User: The target is a four-helix bundle protein from Bacillaceae, possibly one domain of a larger protein, and the binder is a nanobody.

Target sequence: MQNKRLYLPDYHNLIVYQKAMDLVDLIKLLKVKLPSKEEQRLWKLVTSIPVRIAYGNSQFYENQKDYSLKMALNSARKVNELLLSISNERAIDQRIFQDLTGITIEICKILSRMINRETK

Starting nanobody: QVQLQESGGGLVQAGGSLRLSCAASGSISSVRVMGWYRQAPGKQRELVAHSSLYGATLYADSVKGRFTISRDNAKNTVYLQMNSLKPEDTAVYYCNALIRLPSGSLRLYWGQGTQVTVSS

Modelled complex:
């Protein structure tokens, strides 16, 4: 008999979701000028991370979960690349940049561990 | 409707300490980020520190290691412990908060500021 999930896991308690939400909120405060193309791209990428984590965590099948988590990881890596580019162009305080990339790197590490558990 | 109430500013000798507090009250669904900015005479307002809902922090390079931000989410209150104060820390300190309202709107609020004066 196949087991069915009668309720979704509470992704609000996932550390990676919480870090992603903190990152979104911090970037919201630092982003003051729209419609810069790079700032709009950053916003789209960073907000996709918690959405993909939440959606993946709600999936019944592990391969659907892994696909969504891989999309979140891809977005997190692109956020790091874009933060470096924006930092160089806008003279962002170096400590602030280091703190943001630190959060983003930790998100990448957690997502990688969650994904790799099935490939072992 | 939403109010930020600051306290704890004052006059202190160089090398001394102060603790600032800021409480958010009113119609609030969640306080996403709380933080501190400062403005010295003739200078632009600058970020001092942020504390996000799930514990991420940002610090300006000029205060890292001397200032510590913390928050009490149950009280919607943020604190700034300022140690090893220097005359260069003299400024008006402003609390701010990124707040989600019951309507779902996400709004940025500012306190009225509190003077910190560090004498040599």
């Amino acid at each position: 008999m196949q087991n069915k999930r009668l309720y979704l896991p509470d992704y609000h308690n996932l550390i990676v979701y919480q870090k992603a939400m903190d990152l979104v909120d911090l970037i919201k405060l630092l982003k003051v000028k729209l419609p810069s193309k790079e700032e709009q791209r950053l916003w789209k990428l960073v907000t996709s991370i918690p959405v993909r984590i939440a959606y993946g965590n709600s999936q019944f099948y592990e391969n659907q979960k892994d696909y969504s988590l891989k999309m979140a990881l891809n977005s997190a890596r692109k956020v790091n690349e874009l933060l470096l580019s924006i930092s160089n162009e806008r003279a962002i305080d170096q400590r602030i940049f280091q703190d943001l990339t630190g959060i983003t790197i930790e998100i990448c590490k957690i997502l990688s561990r969650m994904i790799n558990r099935e490939t072992k | 409707q939403v109010q930020l109430q600051e306290s704890g500013g004052g006059l202190v000798q160089a090398g001394g300490s102060l603790r600032l507090s800021c409480a958010a009250s009113g119609s609030i669904s969640s306080v996403r980020v709380m933080g501190w900015y400062r403005q010295a005479p003739g200078k632009q307002r600058e970020l001092v520190a942020h504390s996000s809902l799930y514990g991420a922090t940002l610090y300006a390079d000029s205060v890292k290691g001397r200032f510590t931000i913390s928050r009490d989410n149950a009280k919607n209150t943020v604190y700034l412990q300022m140690n090893s104060l220097k005359p260069e820390d003299t400024a008006v300190y402003y609390c701010n908060a990124l707040i989600r309202l019951p309507s779902g709107s996400l709004r940025l609020y500012w306190g009225q500021g509190t003077q910190v004066t560090v004498s040599s």

What is the site like?

Reply: It is mostly helical. The target's Leu26, Leu29, Ile96 and Leu100 offer hydrophobic surface, accompanied by acidic Asp22, Asp25 and Asp99 and basic Lys28 and Arg95. Nanobody residues are numbered sequentially, not by an antibody scheme. All structures and binding effects here are computed, and none is measured.

User: With the starting nanobody as the baseline, what does Y54N do to the strength of the complex?

Reply: It is predicted to weaken it greatly. The binder's Tyr54, in CDR2, lies against target Gln18, Met21 and Asp22, and its backbone hydrogen-bonds to Asp22. The mutant has no reliable pose, so its contacts are unknown, but asparagine probably covers too little of the surface under the ring.

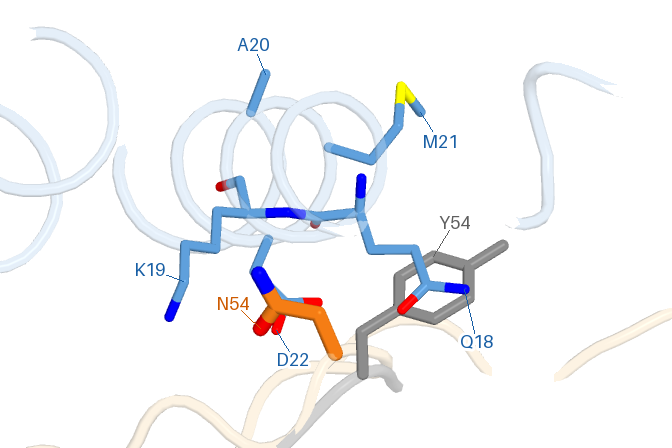
Y54N near target Gln18, Met21 and Asp22, with the old side chain gray, the new one orange and target residues blue. Each close-up shows one of several predicted models, with close polar atoms joined by dashes; the description keeps to bonds found in a majority of the models.

User: Which direction does binding move with S52D?

Reply: Steeply downward, by prediction. The binder's Ser52, also in CDR2, sits against target Asp22. Aspartate would add bulk and put one negative charge beside another, which may be why no dependable complex emerges.

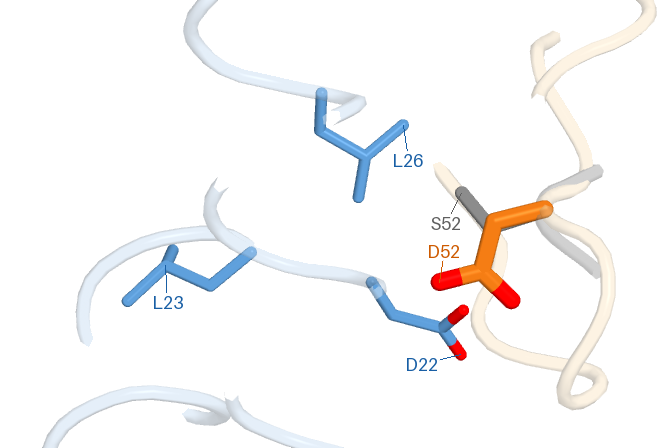
S52D beside target Asp22 and Leu26.

User: Indicate whether V33Y raises, lowers, or preserves binding to the target.

Reply: It lowers predicted binding sharply. Val33 in CDR1 rests on the target's Asp25 and Leu29. The mutant cannot be placed with confidence, and a likely reason is that tyrosine overfills a space suited to a compact side chain.

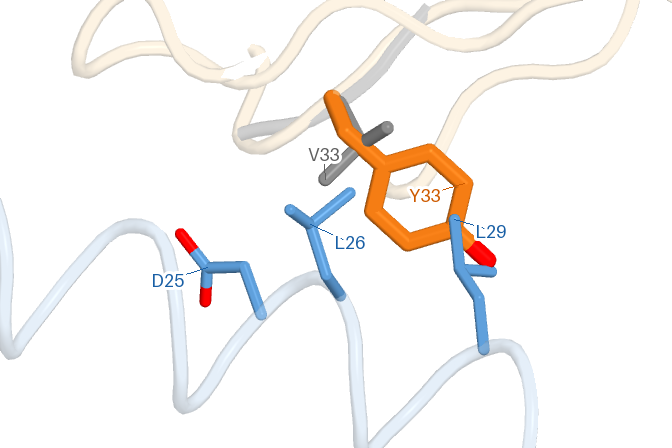
V33Y with target Asp25, Leu26 and Leu29.

User: Can you tell me how binding shifts, if at all, with Y59D and L98V together?

Reply: It is computed to shift far downward. Tyr59 in CDR2 only grazes target Arg95, Ile96 and Asp99, while Leu98 in CDR3 presses on Asp25, Lys28 and Leu29. Valine shortens that reach and aspartate brings negative charge near Asp99. Either could account for the lack of a trustworthy pose.

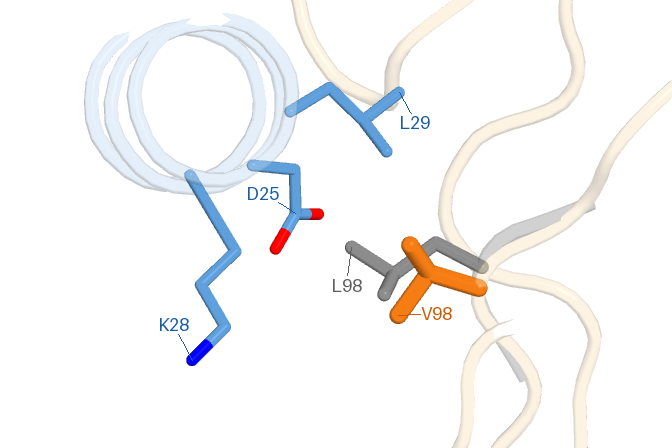
L98V with target Asp25, Lys28 and Leu29.

User: Say what Y54D does to the interaction with the target.

Reply: It loosens the modelled interaction severely, leaving no credible pose. Like asparagine, aspartate gives up the ring that covers target Gln18, Met21 and Asp22. Repulsion from Asp22 may contribute, though the neutral replacement also does badly.

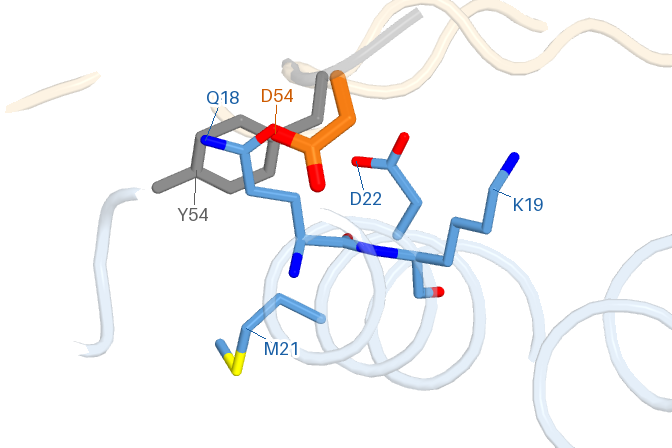
Y54D near target Gln18, Met21 and Asp22.

User: What do R32P and L53I do to the strength of the complex?

Reply: The pair is expected to weaken it greatly. Arg32 in CDR1 forms a salt bridge with target Asp25, whereas Leu53 in CDR2 just brushes Asp22. Proline removes the charge and constrains the backbone, making it the likelier cause, but the mutant has no settled pose and the two effects cannot be separated.

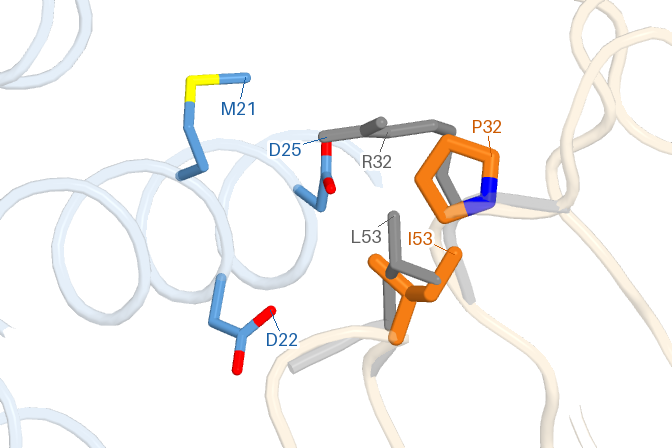
R32P and L53I with target Met21, Asp22 and Asp25.

User: Which direction does binding move with R32L and L108G?

Reply: Far downward in the predictions, with no convincing placement. Leucine at 32 cannot form the salt bridge to target Asp25, and glycine at 108 removes a CDR3 side chain that leans on target Leu29. An ionic and a hydrophobic contact are given up together, so neither can be singled out.

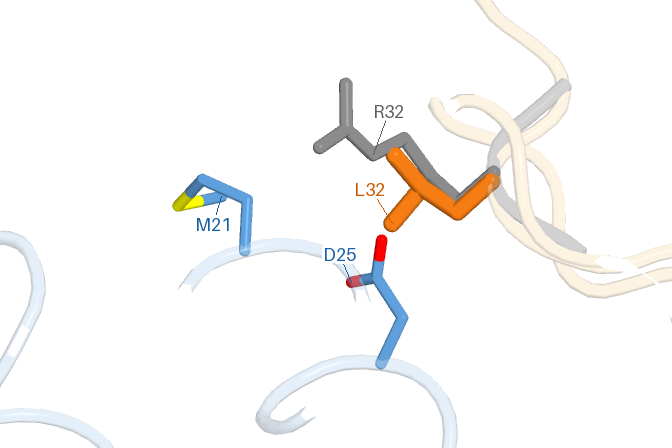
R32L near target Met21 and Asp25.

User: Does combining S52G and L98G raise, lower, or preserve binding?

Reply: It lowers computed binding substantially. Gly52 only skims target Asp22 and Leu26. Gly98 keeps a faint touch on Leu29, where leucine lies against Asp25, Lys28 and Leu29. The binder's Leu53 gains a backbone hydrogen bond to Asp22, but that apparently cannot offset removing two side chains.

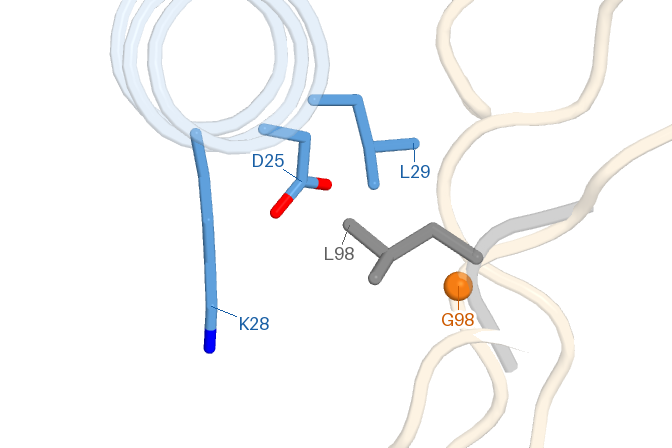
L98G with target Asp25, Lys28 and Leu29.

User: How does binding shift, if at all, with L58E?

Reply: It is predicted to shift steeply downward. Leu58 in CDR2 nestles among target Leu26, Leu30, Asp99 and Leu100. Glutamate would bury a charge among leucines and next to another acid, a plausible reason that no reliable complex appears.

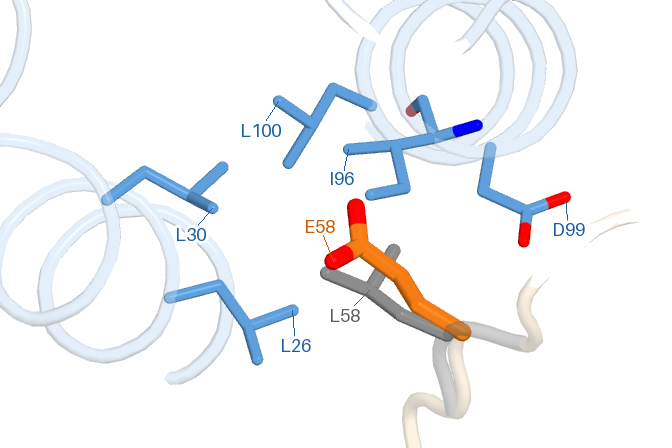
L58E among target Leu26, Leu30, Asp99 and Leu100.

User: Say what L58V does to the interaction with the target.

Reply: It tightens the modelled interaction. Valine keeps target Leu26 and Asp99, gives up Leu30 and Leu100, and picks up Ile96. The binder's Ala56 also comes to rest on target Ile103. A shorter hydrophobic side chain, branched close to the backbone, may let CDR2 seat better. This mutant becomes the baseline.

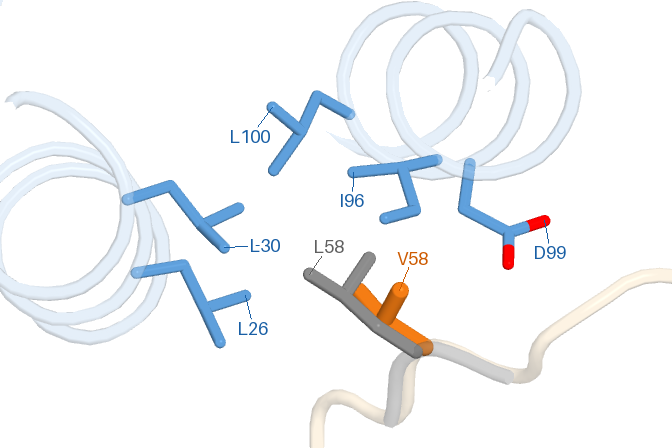
L58V among target Leu26, Ile96, Asp99 and Leu100.

User: On that baseline, what does R32K do to the strength of the complex?

Reply: It is predicted to weaken it greatly. Arg32 both lies against target Asp25 and forms a salt bridge with it. Lysine keeps the charge, yet yields no dependable pose. This suggests that arginine's reach or its flat guanidinium group, which can donate two hydrogen bonds to a carboxylate, matters too.

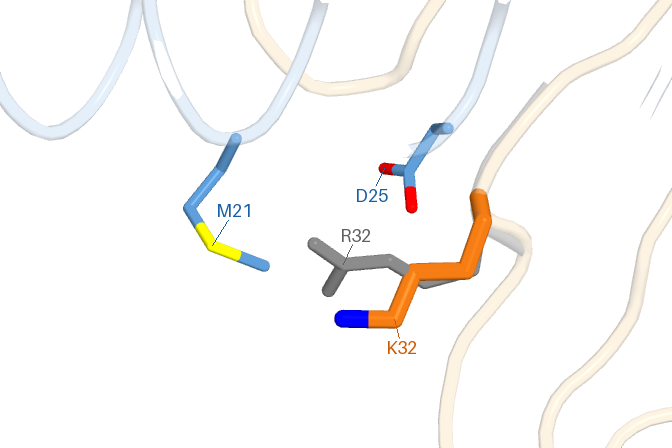
R32K near target Met21 and Asp25.

User: Which direction does binding move with R32Q and Y54F?

Reply: Sharply downward, as computed, and the pose becomes uncertain. Glutamine cannot make the salt bridge to target Asp25. Phenylalanine keeps the ring that meets Gln18, Met21 and Asp22 but lacks the hydroxyl. Since even lysine is poor at 32, this mutant cannot show whether that hydroxyl matters.

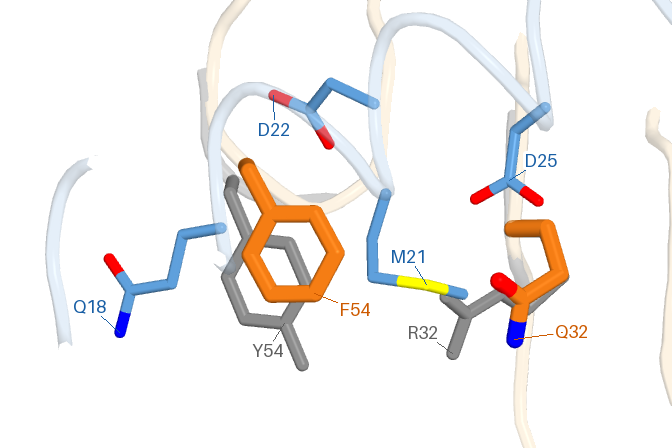
Y54F and R32Q with target Gln18, Met21, Asp22 and Asp25.

User: Indicate whether L98I with L108F raises, lowers, or preserves binding.

Reply: The pair lowers predicted binding markedly. Ile98 keeps target Leu29 but loses Lys28, and Phe108 finds no lasting contact in place of leucine's with Leu29. The nanobody shifts, parting its His50 from target Leu26 and its Val58 from Ile96. Side-chain shape in CDR3 seems to affect how CDR2 sits, though either change could be responsible.

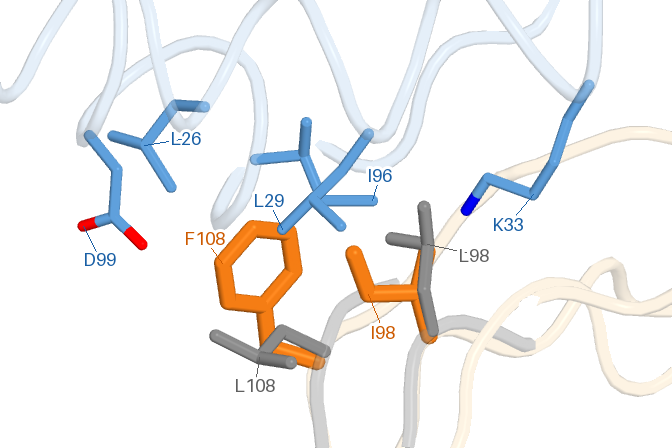
L98I and L108F with target Leu26, Leu29 and Ile96.

User: Can you tell me how binding shifts, if at all, with S52A and V58I?

Reply: It shifts upward in the predictions. Ala52 meets target Leu26 as well as Asp22. Ile58 retains Leu26, Ile96 and Asp99 and reaches Leu100, while the binder's Leu53 gains a backbone hydrogen bond to Asp22. Both changes extend hydrophobic contact, though this comparison cannot divide the credit. Both enter the baseline, which now carries Ala52 and Ile58.

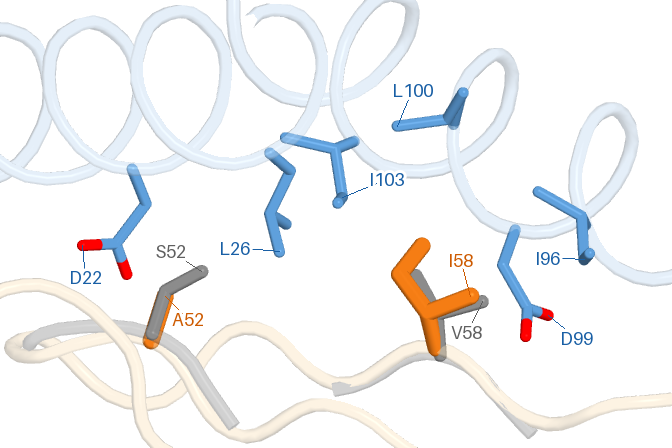
V58I and S52A with target Asp22, Leu26, Ile96 and Leu100.

User: Say what Y54T and L98N do to the interaction with the target.

Reply: They are expected to loosen it considerably. Thr54 keeps tyrosine's contacts with target Gln18 and Asp22 and adds a hydrogen bond to Asp22, with which the binder's Arg32 also gains a salt bridge. However, the binder's Gly55 and Ala56 lose their backbone bonds to Asp22, and Ala56 no longer rests on it. Asn98 loses Lys28 and hardly reaches Asp25 and Leu29. The new polar contacts seem a poor trade for these losses.

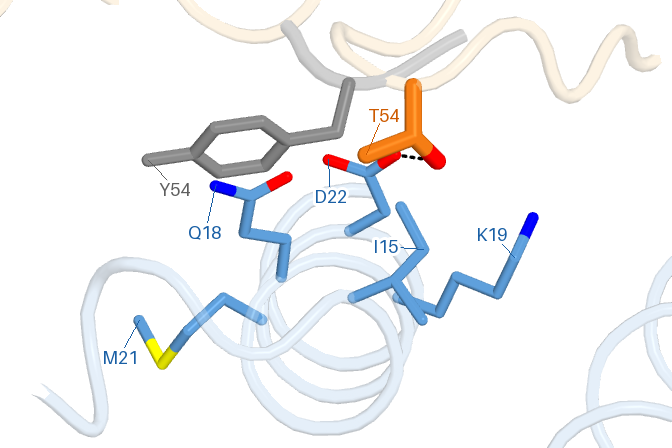
Y54T near target Gln18, Met21 and Asp22.

User: What does V33T do to the strength of the complex?

Reply: It is computed to weaken it greatly, with no trustworthy pose. In this baseline, Val33 touches target Asp25, Leu26 and Leu29. Threonine has nearly the same shape but swaps a methyl for a hydroxyl, so the position probably needs to be nonpolar as well as compact.

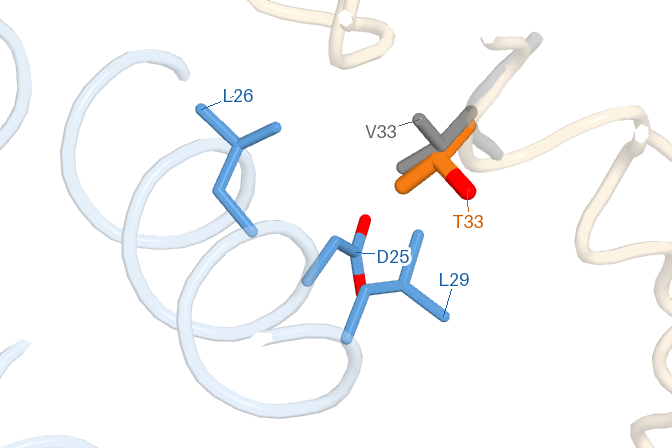
V33T with target Asp25, Leu26 and Leu29.

User: Which direction does binding move with A52S?

Reply: Downward, by prediction. Serine keeps target Asp22 but loses Leu26. The binder also loses the backbone bonds from Leu53 to target Asp22 and from Asp61 to target Asp93, along with Leu98's contact with Leu29. Because Ile58 stays, this reversal shows that alanine helps in its own right, perhaps because a plain methyl fits better against Leu26.

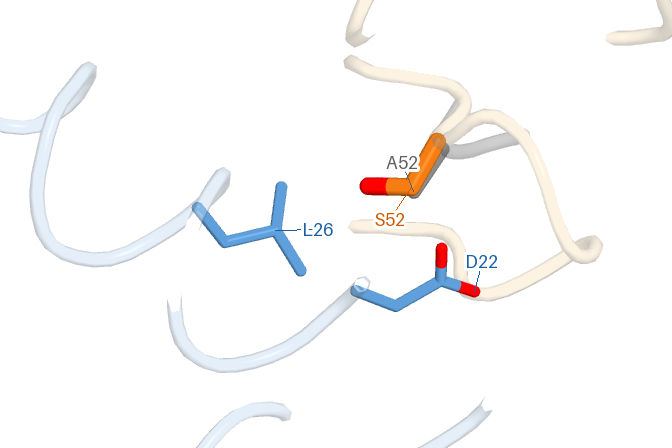
A52S beside target Asp22 and Leu26.

User: Does V33N raise, lower, or preserve binding to the target?

Reply: It lowers modelled binding sharply. Asn33 still meets target Asp25 and Leu29 but loses Leu26. Farther away, the binder's Ala56 leaves target Ile103 and its Leu106 leaves Lys28. As with threonine, a polar group appears ill-suited to this spot beside the leucines.

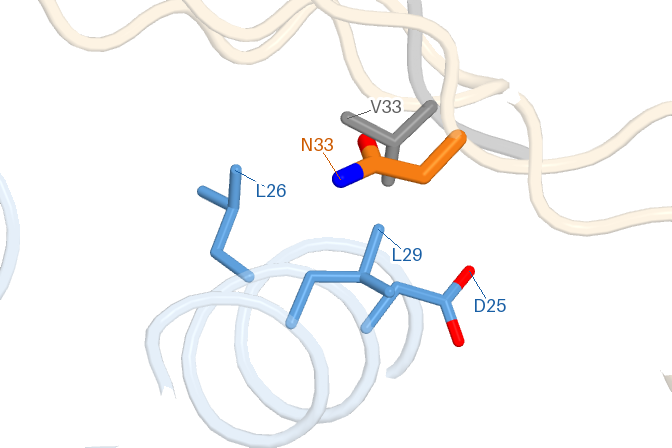
V33N with target Asp25, Leu26 and Leu29.

User: How does binding shift, if at all, with T57K?

Reply: Predicted binding stays about the same. Thr57 in CDR2 only grazes target Asp99, and lysine does likewise, forming no salt bridge. The side chain probably lies too far from the target for its charge to help. The baseline keeps threonine.

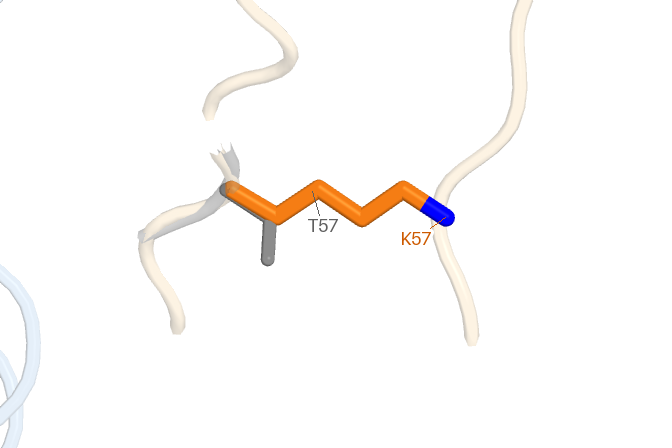
Close-up of T57K, with no target residue near enough to be drawn.

User: Which design comes out best overall?

Reply: The one carrying S52A and L58I, the latter reached by way of valine. It is predicted to bind far better than the starting nanobody, and its interface is modelled with confidence.

Final nanobody: QVQLQESGGGLVQAGGSLRLSCAASGSISSVRVMGWYRQAPGKQRELVAHSALYGATIYADSVKGRFTISRDNAKNTVYLQMNSLKPEDTAVYYCNALIRLPSGSLRLYWGQGTQVTVSS

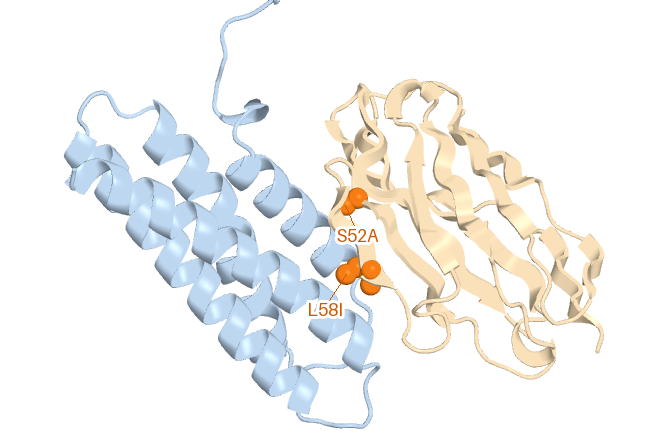
The whole final complex, with the target pale blue, the binder pale orange and side chains that differ from the start as orange spheres.

User: What does this target want from a binder?

Reply: The predictions favor closely fitted nonpolar side chains over its hydrophobic patch. On the binder, that means valine at 33 against target Leu26 and Leu29, alanine at 52 against Asp22 and Leu26, and a branched residue at 58, with isoleucine reaching Leu26, Ile96 and Leu100. The CDR3 leucines at 98, 106 and 108 cover target Lys28 and Leu29. They look worth keeping, although 98 and 108 change only in double mutants and 106 is untested.

For the target's acids, the predictions favor Arg32 paired with Asp25, and backbone hydrogen bonds from binder residues 53 to 56 converging on Asp22. Tyr54 lies over Gln18 and Asp22 alongside them.

They disfavor acidic residues at binder positions 52, 54 and 58, bulky or polar residues at 33, small polar replacements for Tyr54, and even lysine in place of Arg32. Added positive charge at 57 brings no predicted gain.